Q: The target is a DUF309 domain-containing protein from Planctomycetia.

Target sequence: MTTPPRYLPSMPLPPYTYVPGRTPHPIRDPAGHMYGKHEQSAELDIENWQRCDQYLFGIDLFNHGYYWEAHEAWESLWHAAERTGPIADFLKGLIKLAAAGVKTREGSKVGRVRHSVRSAALLHQASIALSLTEESRLMGLNPLQIAYLAEHAGREAMPHGGENAIERVFDFQLTPGGD

Starting minibinder: MRRDFESLEEFAEFAIRRLEESGLLSESQVKSYARFLRFAAKNMEDDFEILLSFFRSLLRAIRASSPEAREFFAQ

A: All structures and effects discussed here are model predictions, untested by experiment.

Q: The first step is F36N+L58D. Binder F36 touches target V117, A120, A121, H124 and E151, while L58 meets target H124 and Q125. What happens?

A: The design ranks far lower, with no reliable pose, so the start remains the parent sequence. Putting polar groups in place of two hydrophobic contacts probably undermines the interface.

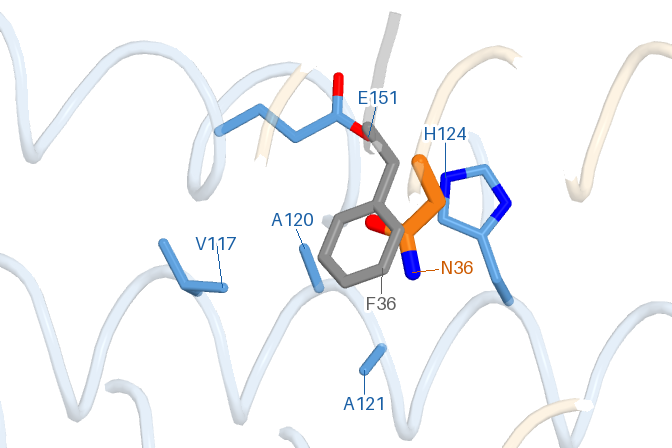
F36N by target V117, A120, A121, H124 and E151, with the old side chain gray, the new orange and target residues blue. These views use one predicted model apiece and draw its polar contacts as dashes; the text follows the consensus of the predictions, so the two can differ.

Q: What about N43V+F54E? Binder N43 rests on target V113, and F54 on target R118 and A121.

A: This is expected to enhance affinity greatly and becomes the parent sequence. Both positions keep their partners, and E54 adds a salt bridge to target R118. Charge pairing and valine's hydrophobic match to target V113 may both help.

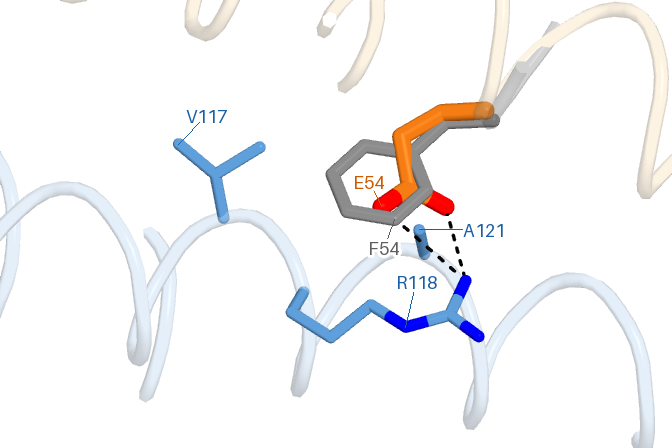
F54E beside target V117, R118 and A121.

Q: And L25R+F36L? The binder's loop residue L25 now touches target I128, while F36, in helix 2, covers the patch around target A121.

A: It ranks far lower. R25 keeps target I128 and hydrogen-bonds to its backbone, but L36 loses target H124. Leucine may be too small to replace the ring.

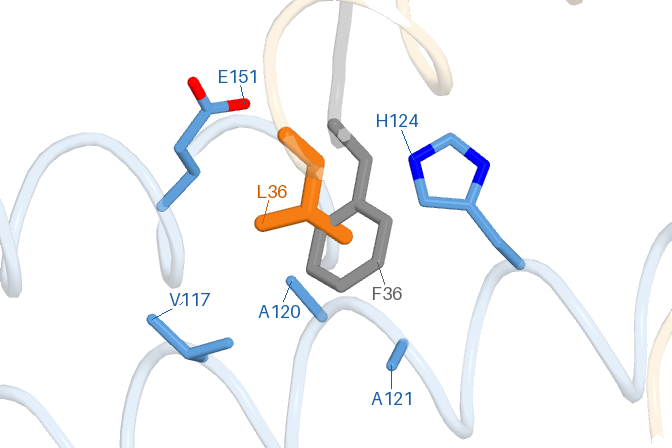
F36L with target V117, A120, A121, H124 and E151.

Q: How does L25M+D47A fare? Besides the contact with target I128, it changes a loop aspartate paired with target R114.

A: It is expected to reduce affinity sharply. M25 still reaches target I128, whereas A47 has no lasting contact, so the missing salt bridge is the likelier cause.

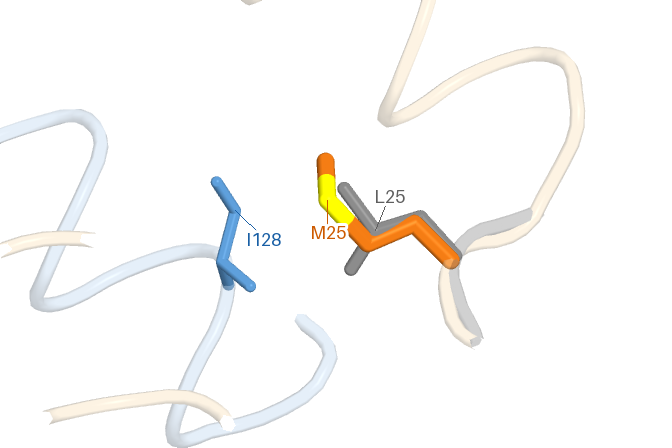
L25M next to target I128.

Q: F36I+F39V replaces two helix 2 rings: F36 on its patch, and F39 against target V117, E151, G154 and R155. What follows?

A: The variant ranks far lower. The binder shifts, leaving I36 on target R118 and V39 on target V117 and A121. Short, branched side chains probably cannot fill the same space.

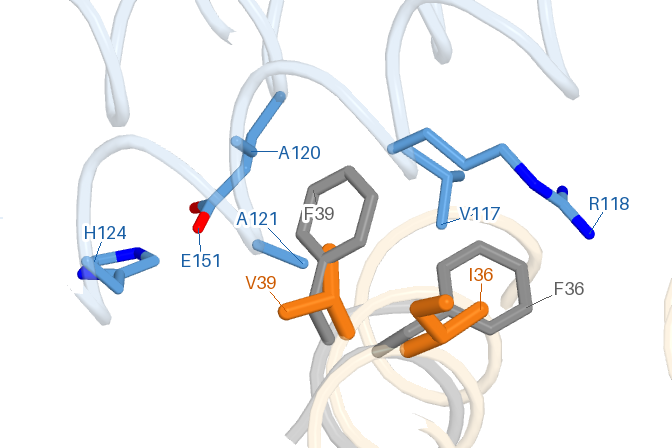
F36I+F39V near target V117, R118, A121 and H124, with the old binder overlaid on the new pose.

Q: What of F36M+E54K, changing the ring near target H124 and the glutamate paired with target R118?

A: It ranks far below the parent sequence and has no dependable pose. Lysine probably repels the arginine, and methionine lacks the ring's flat face.

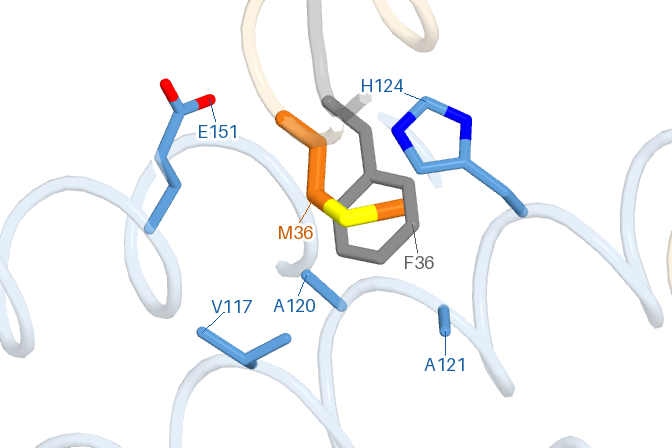
F36M amid target V117, A120, A121, H124 and E151.

Q: Binder Y33 lies against target H124 and I128. What does Y33E+F36Y+E54Q do, altering that contact, the F36 patch and the bridge to target R118?

A: The swaps are expected to reduce affinity greatly, and no convincing pose emerges. Lost aromatic contact, a buried hydroxyl or the neutralized charge could each contribute.

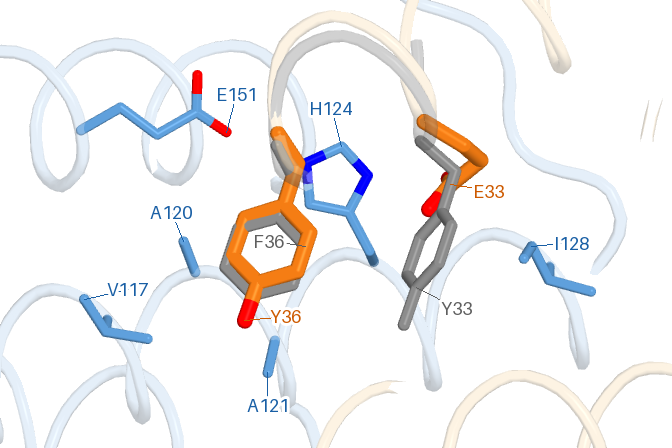
F36Y+Y33E near target V117, A121, H124, I128 and E151.

Q: And L25W+F36L+M44L? These binder residues touch target I128, the A121 patch and V117, respectively.

A: This step ranks far lower. W25 keeps target I128, but L36 loses target V117 and L44 only grazes it. Poorer coverage of that valine is a plausible cause.

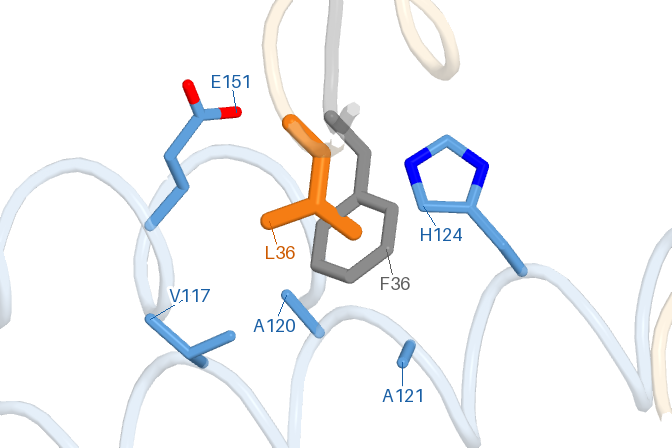
F36L against target V117, A120, A121, H124 and E151.

Q: F39L+D47Q changes the ring spanning target V117, E151, G154 and R155, plus the partner of target R114. What is the result?

A: It ranks lower. L39 retains only target E151 and R155, Q47 merely brushes target V110 and R114, and binder R35 loses its bridge to target E151. Both packing and charge pairing seem to suffer.

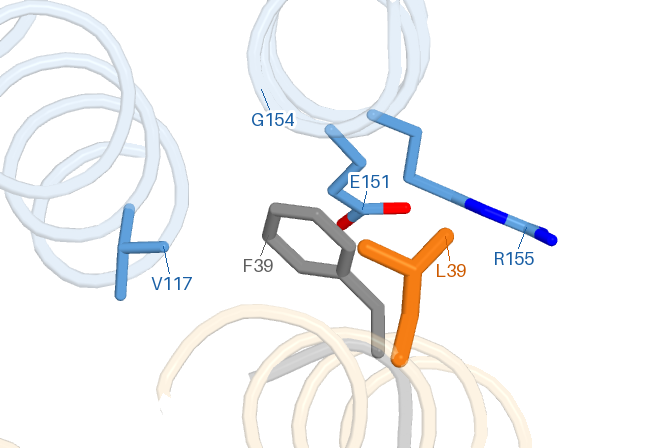
F39L with target V117, E151, G154 and R155.

Q: What about F39L+A40D+M44R? Binder F39 and M44 lean on target V117, and A40 just reaches it.

A: It is expected to reduce affinity severely, and the binder's placement becomes uncertain. Two new charges around a hydrophobic valine are probably costly to bury.

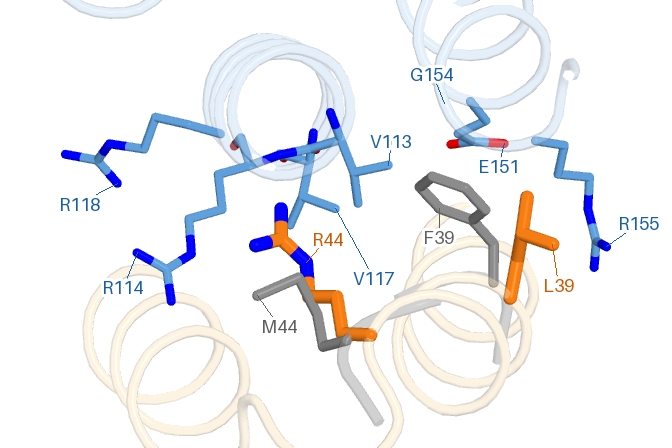
F39L+M44R laid onto the earlier pose, near target R114, V117, R118, E151 and R155.

Q: How about S32N+F39Y+V43Y? Binder S32 skims target H124 and E134, F39 spans target V117, E151, G154 and R155, and V43 meets target V113.

A: The design ranks lower. Although N32 hydrogen-bonds to target E134, Y39 loses target G154 and Y43 trades target V113 for R155. The tyrosines may be too bulky here.

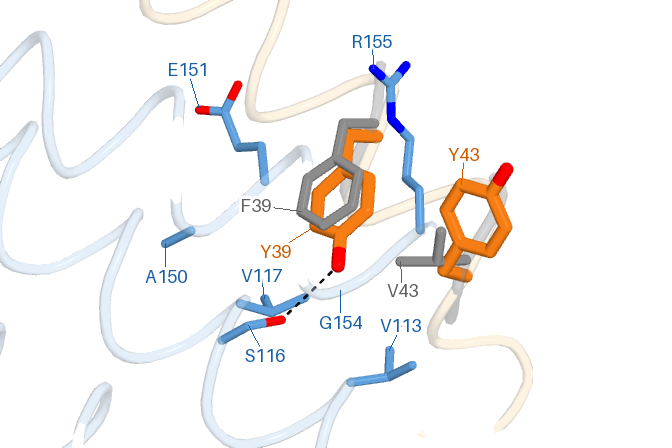
F39Y+V43Y among target V113, V117, E151, G154 and R155.

Q: Binder R35 touches target Y148 and pairs with target E151. What happens with R35P+F36A, which also removes the neighboring ring from its patch?

A: It ranks far lower, without a trustworthy pose. Proline removes the charge and probably distorts helix 2, while alanine covers little surface.

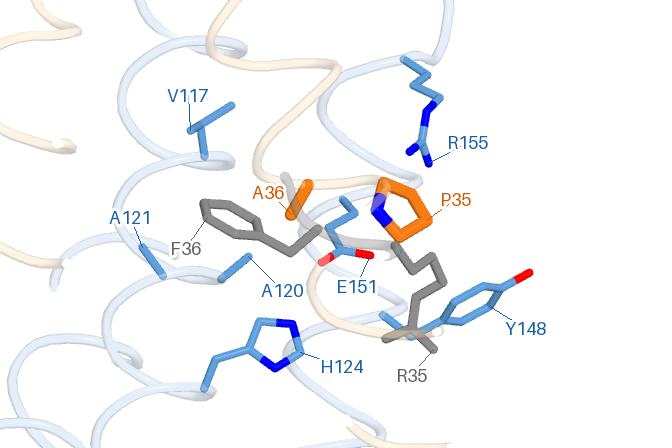
R35P+F36A near target V117, A121, H124, Y148 and E151.

Q: And K42E+V43W? Binder K42 has no stable partner, while V43 sits on target V113.

A: The pair is expected to reduce affinity greatly. E42 scarcely reaches target R155, and W43 leaves target V113 for that arginine. As with tyrosine, a large ring seems to fit position 43 poorly.

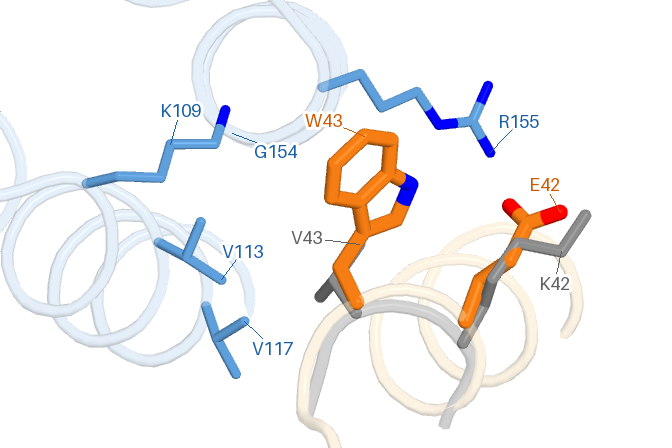
K42E+V43W with target K109, V113, V117, G154 and R155.

Q: S32F+E54D changes the serine skimming target H124 and E134, and the glutamate on target R118 and A121. How does it do?

A: It ranks far lower and yields no reliable pose. Aspartate keeps the charge but may be too short, or phenylalanine may crowd the interface.

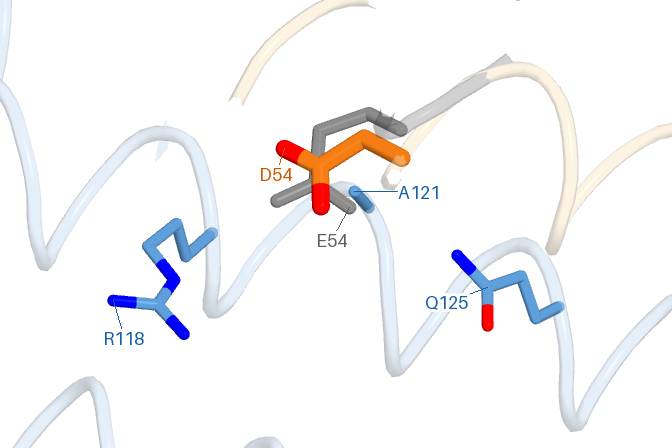
E54D beside target R118, A121 and Q125.

Q: What about A61M+S65R in helix 3? Binder A61 touches target Q125, and S65 has no consistent contact.

A: This ranks higher and becomes the parent sequence. M61 lies across target I128 and A129, which R65 lightly brushes. Methionine's longer hydrophobic reach is a likely contributor, though the swaps are not tested separately.

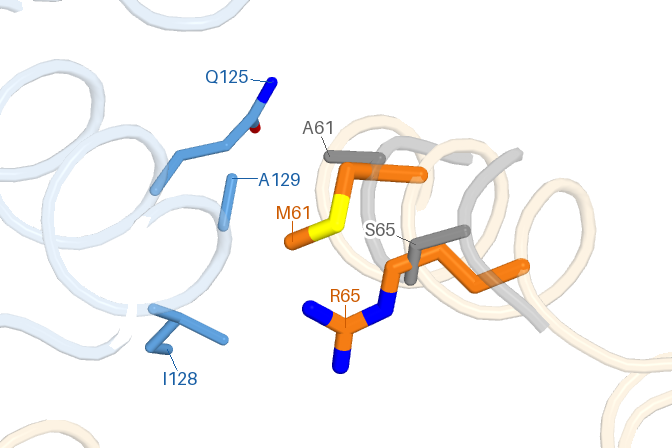
A61M+S65R by target Q125, I128 and A129.

Q: And S32A+S57G+I62L? In this parent sequence, S32 hydrogen-bonds to target Y148 and S57 to target Q125, while I62 lacks a regular partner.

A: The step is expected to enhance affinity and is carried forward. Contacts are faint: A32 with target H124, L144 and Y148, G57 with target Q125, and L62 with target I128. Binder E54 gains packing against target R118, but with two hydrogen bonds gone, the contacts do not readily explain the improvement.

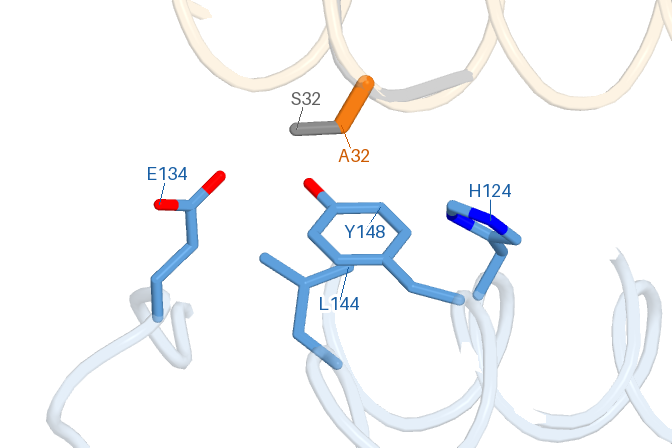
S32A near target H124, E134, L144 and Y148.

Q: What does A32Y+L62N do to those light contacts around target H124 and I128?

A: It ranks far lower. Y32 touches target H124 and Y148 and hydrogen-bonds to the histidine, but N62 has no lasting contact. Binder R35 and E54 lose packing against target Y148 and R118, respectively, suggesting that tyrosine may disturb the fit.

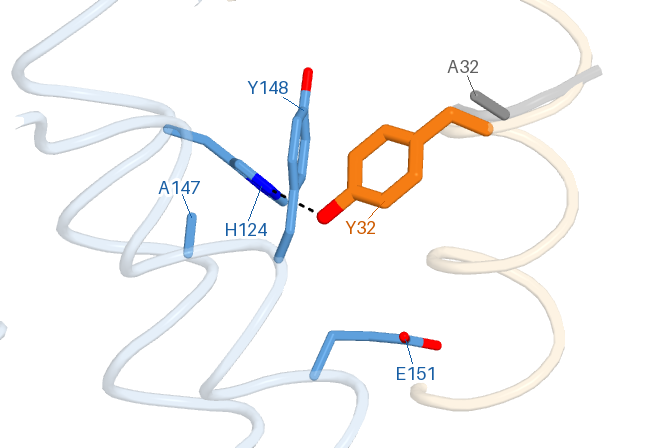
A32Y with target H124, A147, Y148 and E151, the old binder overlaid on the new pose.

Q: Which design is best overall?

A: The one carrying S32A+N43V+F54E+S57G+A61M+I62L+S65R, which ranks far higher than the start and has a confidently predicted interface.

Final sequence: MRRDFESLEEFAEFAIRRLEESGLLSESQVKAYARFLRFAAKVMEDDFEILLSEFRGLLRMLRARSPEAREFFAQ

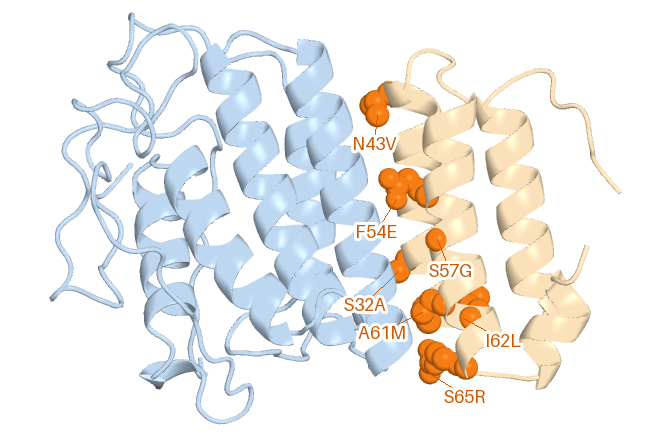
The final complex, with the target pale blue, the binder pale orange and changed side chains as orange spheres.

Q: What does this target want from a binder?

A: The predictions favor phenylalanines at binder 36 and 39, covering target V117, A120, A121, H124 and G154. Around them, they favor compact V43 on target V113, M44 on target V117, and Y33, L58 and M61 along the target's H124 to A129 stretch. Complementary charges complete the interface: binder D47, E54 and R35 pair with target R114, R118 and E151.

Because the swaps come in groups, individual preferences are inferences. Still, the predictions argue against replacing either phenylalanine, disrupting those salt bridges, adding charges around target V117, or placing large rings at binder 32 or 43.